The target is a PID domain-containing protein from stony corals (Scleractinia), possibly a single domain of it: MAINNNNNILRKLSSERARGYYQLNDEEPTYTARYLGKTKVVEFLRPENGLSVSARCVDKLHDGVQGKGKKRKVSILISSNISRGITVTDQGPGVKEEVCHKLFDIAYCCTDMRNKMIFSFIAEQQGELQCHAFVFKTEETAKAVCLALADAFKTAHEEWIRKQKH

The starting binder is an 80-residue miniprotein: MLSFDEGTIQFDARTRLWVASVDGRTKSFATEEDAARWAGEQLQRYADRLRPGESIDAVVIAFDADGNVLRMWKMRVERR

Computed backbone of the complex, before any changes:
């Protein structure tokens, strides 16, 4: 069911195929952030607890950085290519490390309710779930990242379904 | 043929309720968490239409009153 109006780009994600005039964001948009790190998700993740689990992880990461000091600058690429998914590239001096999180390994993402400039996602890696958190300069950028990821998921799932045969 | 299924959760500022929508069904809740639980339950109902061993992925997107994306989560729906 559509919410209050038809011009909301975000509502277009849920009904793109029906309307025909949905426009995707830039392919593989890139954003600059400060990386707070990652922490293990020990809870069994369910639809109803994702928000509280994410909030706890964000608080832990935020408190850890405040106490020990340095947020490293990263570039975040969002892609509907399932192998690139969320790709995080170190922007500091020295060797640039790049870590790809495949789309199908990502279980949850959100902007933080207390600090709306924080974006986080939970992804599976090596058999466990980890929460990653990032601080952006503005709330609008954090929202844009969340939108870009939702759009990437929709695009990737539609393409995956189209390619599948019985 | 398997299809991609979507759910949405939308905060309605007028009523201050979270409205979840899945597969043409809607329901309102006082909290986002309850809306998410209900949406997950509705998506899990697709398992009854799958063959044993089949699965699909489904995405739920939660929006604030202004239509900004707040959260997105994915769940695998499987037939046991």
């Amino acid at each position: 069911m559509a919410i209050n109006n038809n011009n909301n780009i975000l509502r277009k994600l849920s009904s793109e195929r029906a309307r025909g005039y949905y426009q995707l964001n830039d392919e593989e948009p890139t954003y600059t952030a400060r990386y707070l790190g990652k922490t293990k998700v020990v809870e069994f993740l369910r639809p109803e607890n994702g928000l509280s689990v994410s909030a706890r992880c964000v608080d832990k990461l935020h408190d850890g950085v405040q106490g020990k000091g340095k947020k490293r600058k990263v570039s975040i690429l969002i892609s509907s290519n399932i192998s690139r998914g969320i790709t995080v590239t170190d922007q500091g001096p020295g060797v640039k490390e790049e870590v790809c999180h495949k789309l199908f390994d990502i279980a949850y993402c959100c902007t933080d309710m207390r600090n709306k400039m924080i974006f986080s996602f939970i992804a599976e890696q090596q058999g466990e779930l980890q929460c990653h958190a990032f601080v952006f300069k503005t709330e609008e950028t954090a929202k844009a990242v969340c939108l870009a990821l939702a759009d990437a998921f929709k695009t990737a799932h539609e393409e995956w379904i189209r390619k599948q045969k019985h | 043929m398997l299809s991609f299924d979507e759910g949405t959760i939308q905060f309605d500022a007028r009523t201050r309720l979270w409205v979840a929508s899945v597969d043409g069904r809607t329901k309102s809740f006082a909290t986002e968490e309850d809306a998410a639980r209900w949406a997950g339950e509705q998506l899990q109902r697709y398992a009854d239409r799958l063959r044993p061993g089949e699965s699909i992925d489904a995405v739920v997107i939660a929006f604030d009153a202004d239509g900004n994306v707040l959260r997105m989560w994915k769940m695998r729906v499987e037939r046991r």

At the site, the binder's fifth strand pairs with a target strand, making backbone hydrogen bonds to target Ala107, Cys109 and Thr111. On one side, binder Met72 and nearby Val69 meet a target helix bearing Cys146, Leu147, Leu149, Ala150 and Phe153. On the other, binder Arg71 and Trp73 lie against target Tyr108, while the binder's helix reaches target Pro47 and Glu48.

Every structure and outcome here is a computed prediction, with nothing measured. Each round edits the best binder so far, which we call the template.

## Round 1: Glu32 and Met72

We begin with leucine in place of Glu32 and valine in place of Met72. Predicted affinity falls sharply, and no reliable pose emerges. Glu32 only grazes the target, whereas Met72 reaches target Cys109, Leu149, Ala150 and Phe153. Valine may be too short for that space, though we cannot separate the edits.

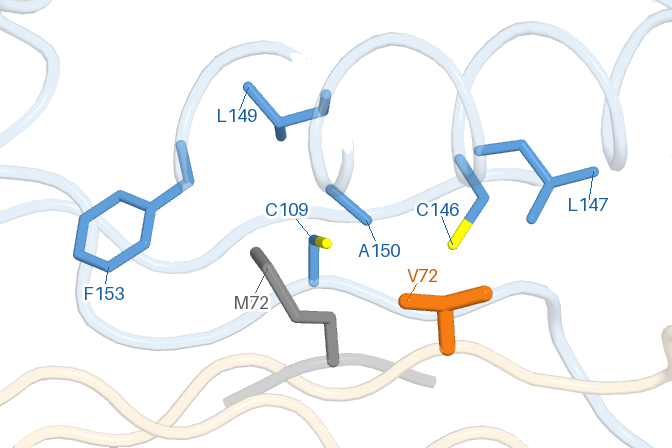
Valine (orange) in place of binder Met72 (gray), with target residues including Cys109, Leu149 and Phe153 in blue. In every panel, a dashed line is a polar contact in that particular model; the text follows the consensus of the predictions, so the two can differ.

## Round 2: Ala36 and Met72

With phenylalanine in place of Ala36 and proline in place of Met72, the design ranks far worse, and its placement is uncertain. In the template, Ala36 touches target Pro47, and Met72 pairs with the backbone of target Cys109. Proline lacks an amide hydrogen and probably disrupts that pairing.

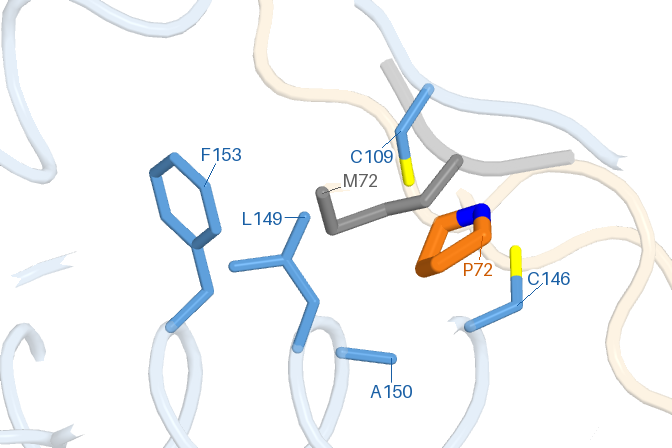
Proline in place of Met72, laid onto the earlier pose beside target Cys109 and Phe153.

## Round 3: Glu33 and Val69

Next come asparagine in place of Glu33 and tyrosine in place of Val69. Predicted binding is much weaker, with no dependable pose. Glu33 only brushes the target, but Val69 nestles against target Cys146 and Leu147, where a tyrosine ring may not fit.

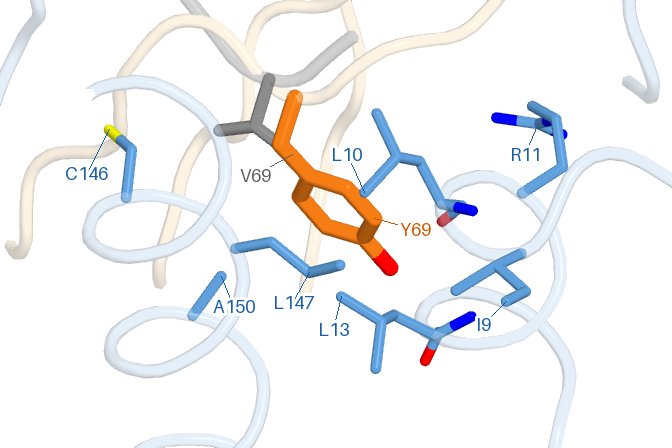
Tyrosine in place of Val69, laid onto the earlier pose near target Cys146 and Leu147.

## Round 4: Asp57 and Val59

With glutamine in place of both Asp57 and Val59, predicted affinity rises, and this becomes the template. Val59 hardly reaches the target helix, while the longer, polar Gln59 hydrogen-bonds to the backbone of target Ala150. Position 57 stays marginal. The pose shifts, and binder Asp64 gains a salt bridge to target Lys143, so either new bond may contribute.

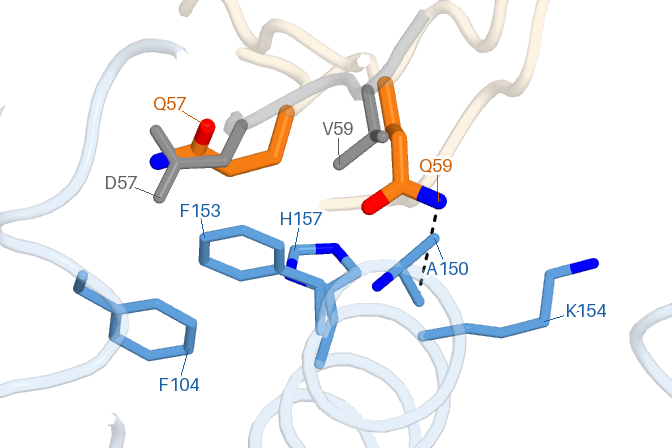
Glutamine in place of Asp57 and Val59, with target Ala150, Phe153 and His157.

## Round 5: Phe4 and Arg71

Now take tyrosine in place of Phe4 and isoleucine in place of Arg71. The modelled interaction gets much weaker. Tyr4 keeps target His157 and trades Lys154 for Ile161. Ile71 retains the arginine's packing but cannot make its side-chain hydrogen bond to the backbone of target Thr111. Both bonds gained in round 4 also vanish, so lost polar contacts are a plausible cause.

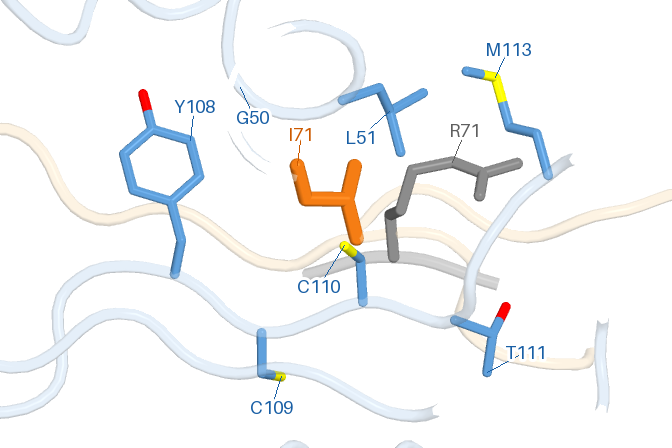
Isoleucine in place of Arg71, with target Leu51, Tyr108, Cys110 and Thr111.

## Round 6: Ala30 and Arg76

Proline in place of Ala30 and lysine in place of Arg76 leave predicted affinity about the same. The pose moves, but neither position holds a steady target contact before or after. We keep the template.

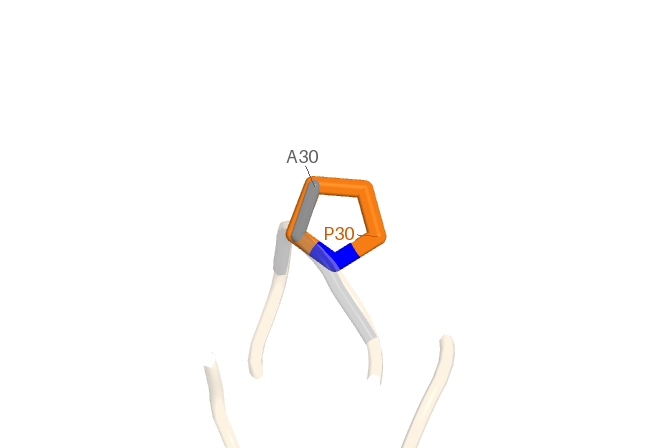
Proline in place of Ala30, with the old binder laid onto the new pose and no target residue near enough to draw.

## Round 7: Ala36 and Arg71

With tyrosine in place of Ala36 and valine in place of Arg71, predicted affinity is far lower, and the binder cannot be placed reliably. Valine cannot reproduce the arginine's bond to target Thr111, and tyrosine might crowd target Pro47. Either could be responsible.

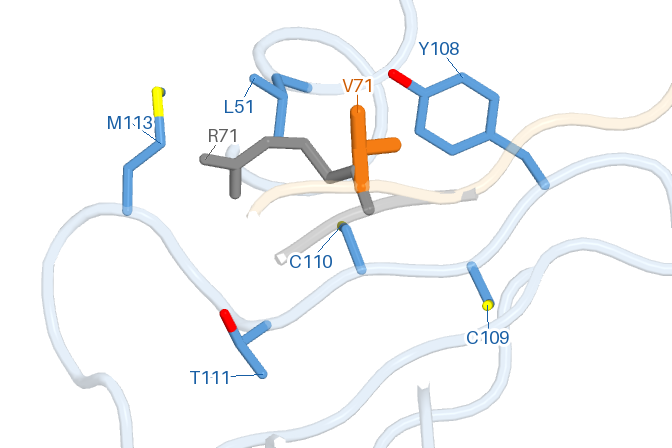
Valine in place of Arg71, with target Leu51, Tyr108 and Thr111.

## Round 8: Gln59 and Phe63

Here we have glutamate in place of Gln59 and tryptophan in place of Phe63. The design ranks far worse and has no trustworthy pose. Glutamate cannot donate the glutamine's hydrogen bond to target Ala150. Phe63 has no steady target contact, but a larger ring could disturb the binder's fold.

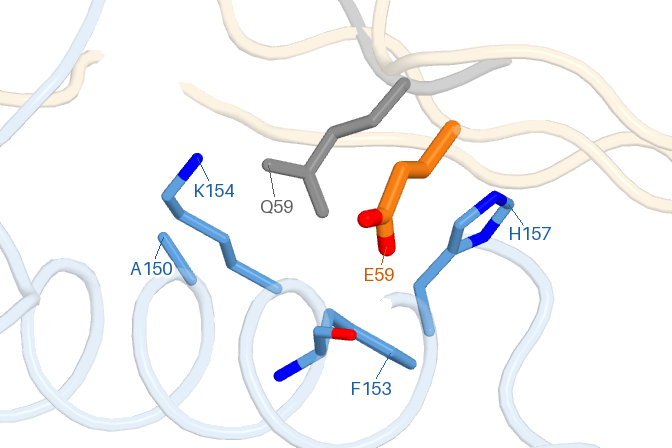
Glutamate in place of Gln59, with target Ala150, Phe153 and Lys154.

## Round 9: Ala36 and Trp73

Leucine in place of Ala36 comes with phenylalanine in place of Trp73, and predicted affinity falls steeply. Leu36 only skims target Pro47, while Phe73 still meets target Pro47 and Tyr108. The pose shifts, costing binder Arg71 and Lys74 their hydrogen bonds to target Thr111 and Phe104. The strand seems less well seated.

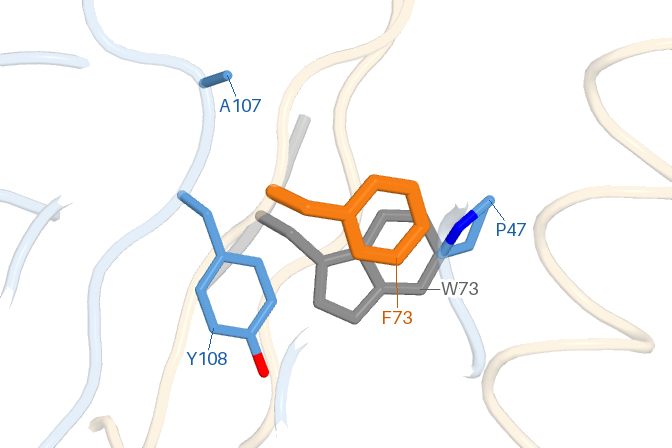
Phenylalanine in place of Trp73, with target Pro47, Ala107 and Tyr108.

## Round 10: Phe4 and Asp64

With leucine in place of Phe4 and glutamate in place of Asp64, predicted binding is weaker. Glu64 preserves the salt bridge to target Lys143, but Leu4 loses the ring's packing against target Lys154 and His157. That loss may outweigh the contacts gained elsewhere.

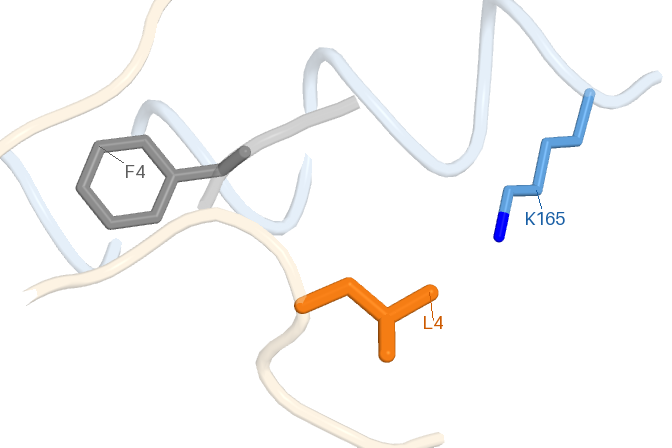
Leucine in place of Phe4 near target Lys165, with the old binder laid onto the new pose.

## Round 11: Ala36 and Ile61

Now take methionine in place of Ala36 and leucine in place of Ile61. The modelled interaction gets stronger, and both edits join the template. Their partners remain target Pro47 and Ala150, respectively. The pose shifts, however, bringing binder Glu33 against target Glu48, and binder Gln57 against target Phe104 and Phe153. The benefit may lie in this reseating, which we cannot assign to either edit alone.

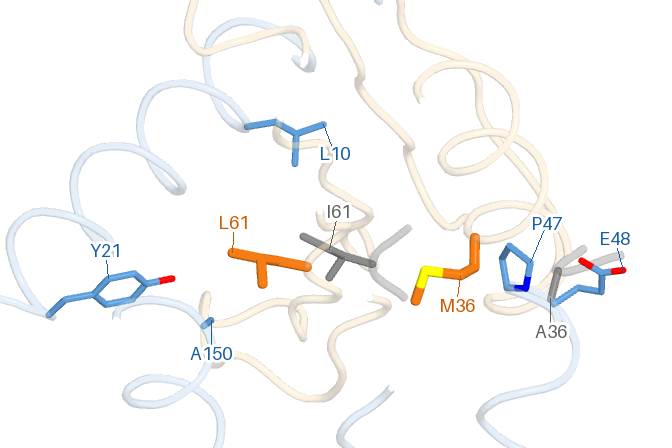
Methionine in place of Ala36 and leucine in place of Ile61, with target Pro47, Glu48 and Ala150.

## Round 12: Thr26 and Trp73

With valine in place of Thr26 and tyrosine in place of Trp73, predicted affinity is much lower. Position 26 has no steady target contact. Tyr73 keeps the tryptophan's partners, now target Leu45, Arg46, Pro47 and Tyr108, though its smaller ring may cover them less fully. Binder Met72 also loses touch with target Ala150.

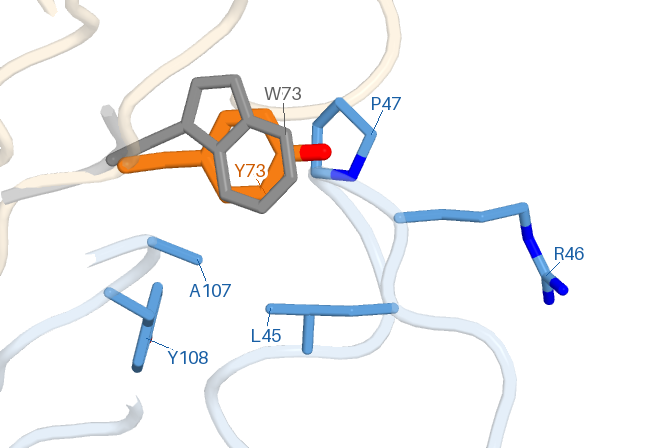
Tyrosine in place of Trp73, with target Leu45, Arg46, Pro47 and Tyr108.

## Round 13: Lys27 and Trp73

Next is arginine in place of Lys27, with tyrosine in place of Trp73. This design ranks worse. Position 27 stays off the interface and the ring keeps its neighbours, but binder Gln57 slips off target Phe104, and binder Lys74 off target Ile106. Suspicion falls on the edit shared with round 12.

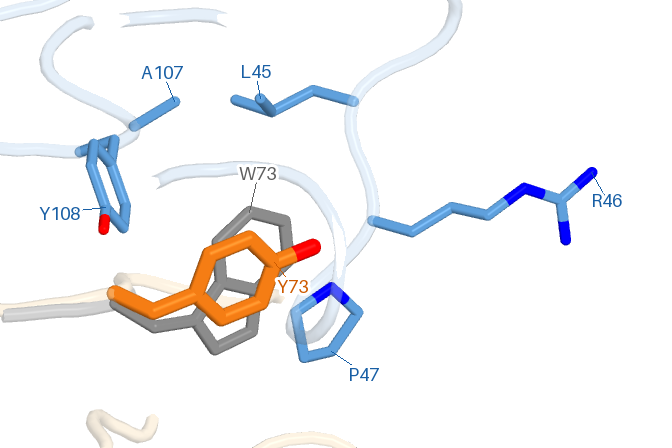
Tyrosine in place of Trp73, beside target Pro47, Ala107 and Tyr108.

## Round 14: Gln57 and Trp73

With aspartate in place of Gln57 and phenylalanine in place of Trp73, predicted affinity falls. Gln57 lies against target Phe104, Phe153 and His157, a patch the shorter aspartate scarcely reaches. Phe73 keeps the same partners, but the pose shifts and binder Leu70 loses a hydrogen bond to target Thr111. Both edits may contribute.

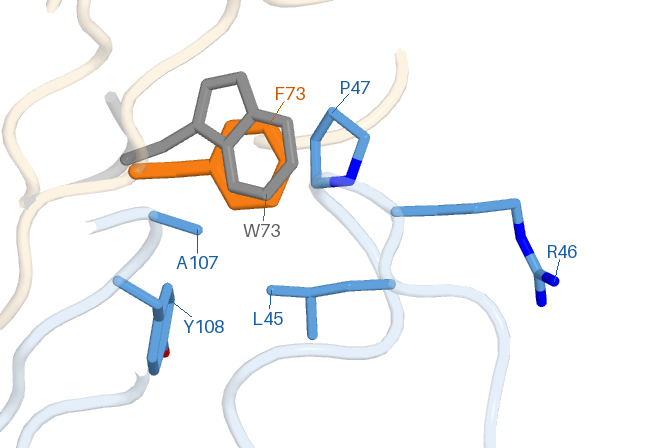
Phenylalanine in place of Trp73, with target Leu45, Arg46, Pro47 and Tyr108.

## Round 15: Ile9 and Trp73

Valine in place of binder Ile9 accompanies tyrosine in place of Trp73, and the modelled interaction gets weaker. Position 9 has no steady target contact, position 73 keeps its partners, and binder Asp5 even gains a hydrogen bond to target His157. The contacts do not explain this result, although the smaller ring is again the common thread.

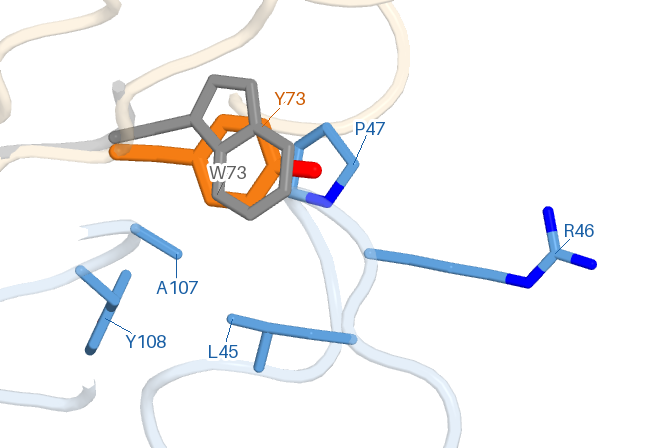
Tyrosine in place of Trp73, near target Leu45, Pro47 and Tyr108.

## Round 16: Asp5 and Trp18

With lysine in place of Asp5 and phenylalanine in place of Trp18, the design ranks far worse. Asp5 only grazes target His157, and neither new residue holds a target contact. The pose shifts, and binder Gln57 loses target Phe153 and His157. The effect looks indirect, perhaps arising from reversed charge or altered packing within the binder.

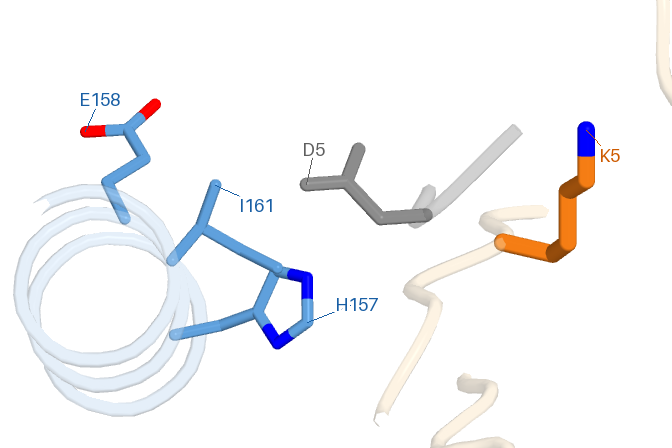
Lysine in place of Asp5, with target His157, Glu158 and Ile161.

## Round 17: Gln59 and Lys74

Arginine in place of Gln59 and alanine in place of Lys74 leave predicted binding essentially unchanged, so the template stays. Ala74 gives up the lysine's packing and its hydrogen bond to target Phe104, but keeps the backbone pairing with target Ala107. Position 59 trades packing against target Phe153 for a hydrogen bond to the backbone of target Ala150. Gains and losses may cancel.

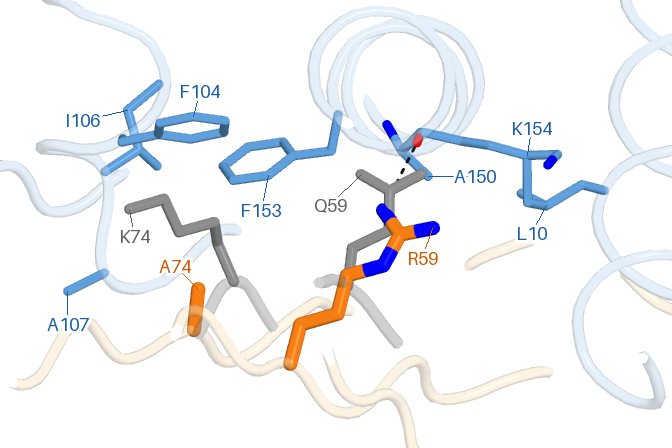
Arginine in place of Gln59 and alanine in place of Lys74, with target Phe104, Ala107, Ala150 and Phe153.

## Round 18: Gln10 and Gly67

With tryptophan in place of both Gln10 and Gly67, predicted affinity is lower. Position 10 stays clear of the target. Gly67 makes a backbone hydrogen bond to target Arg17, whereas Trp67 rests against target Ile9. The pose shifts, and binder Gln57 and Gln59 leave target Phe153, perhaps because the bulkier loop repositions the binder.

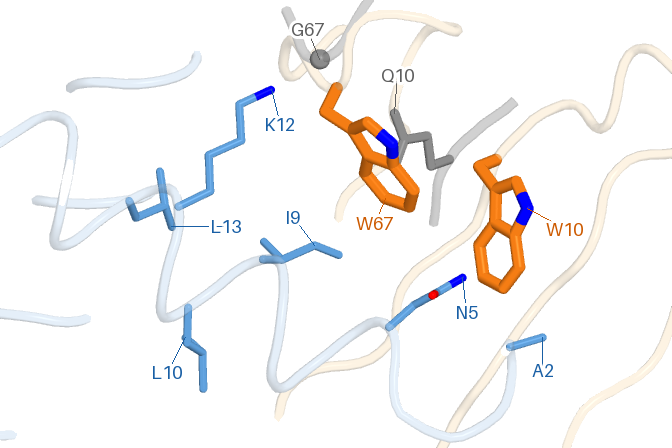
Tryptophan in place of Gln10 and Gly67, with target Ile9, Leu10 and Leu13.

## The best design and its lessons

The round 11 template is the best overall: MLSFDEGTIQFDARTRLWVASVDGRTKSFATEEDAMRWAGEQLQRYADRLRPGESIQAQVLAFDADGNVLRMWKMRVERR

It carries methionine in place of Ala36, glutamine in place of Asp57 and Val59, and leucine in place of Ile61. It ranks far better than the start, and its interface is predicted with confidence.

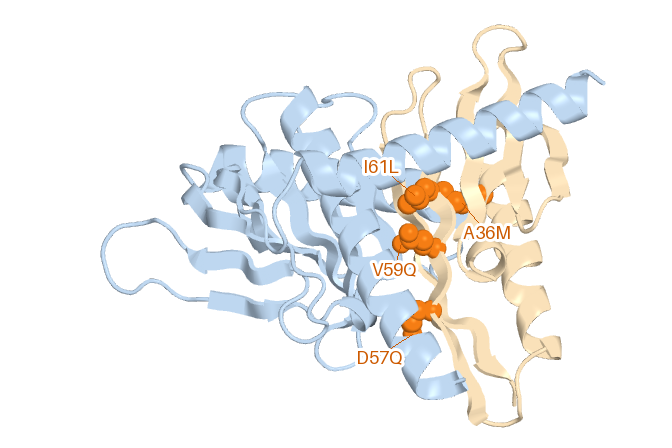
The final complex, with the target pale blue, the binder pale orange and the side chains that differ from the start as orange spheres.

So what does this target want? The predictions favor a strand, binder residues 70 to 74, paired with the target's backbone from Ala107 to Thr111. Along it, they favor arginine at 71 for packing and hydrogen bonding, a long hydrophobic methionine at 72, and the broad ring of tryptophan at 73. Every design with a smaller ring there ranks worse, even with the same contact partners. The Lys74 side chain appears more negotiable, at least alongside Arg59.

Around that strand, they favor a compact valine at 69, leucine at 61, and long polar side chains at 57 and 59 reaching the target helix. Flexible methionine at 36 is accommodated against target Pro47, and the binder's Arg37 forms a salt bridge with target Glu48.

They argue against proline or short, branched residues in the middle of the pairing strand, bulky rings at 67 and 69, and acidic residues at 57 and 59. Residues with little target contact, such as binder Asp5 and Trp18, are not automatically free to change. Because every round pairs two edits, each of these preferences remains an inference.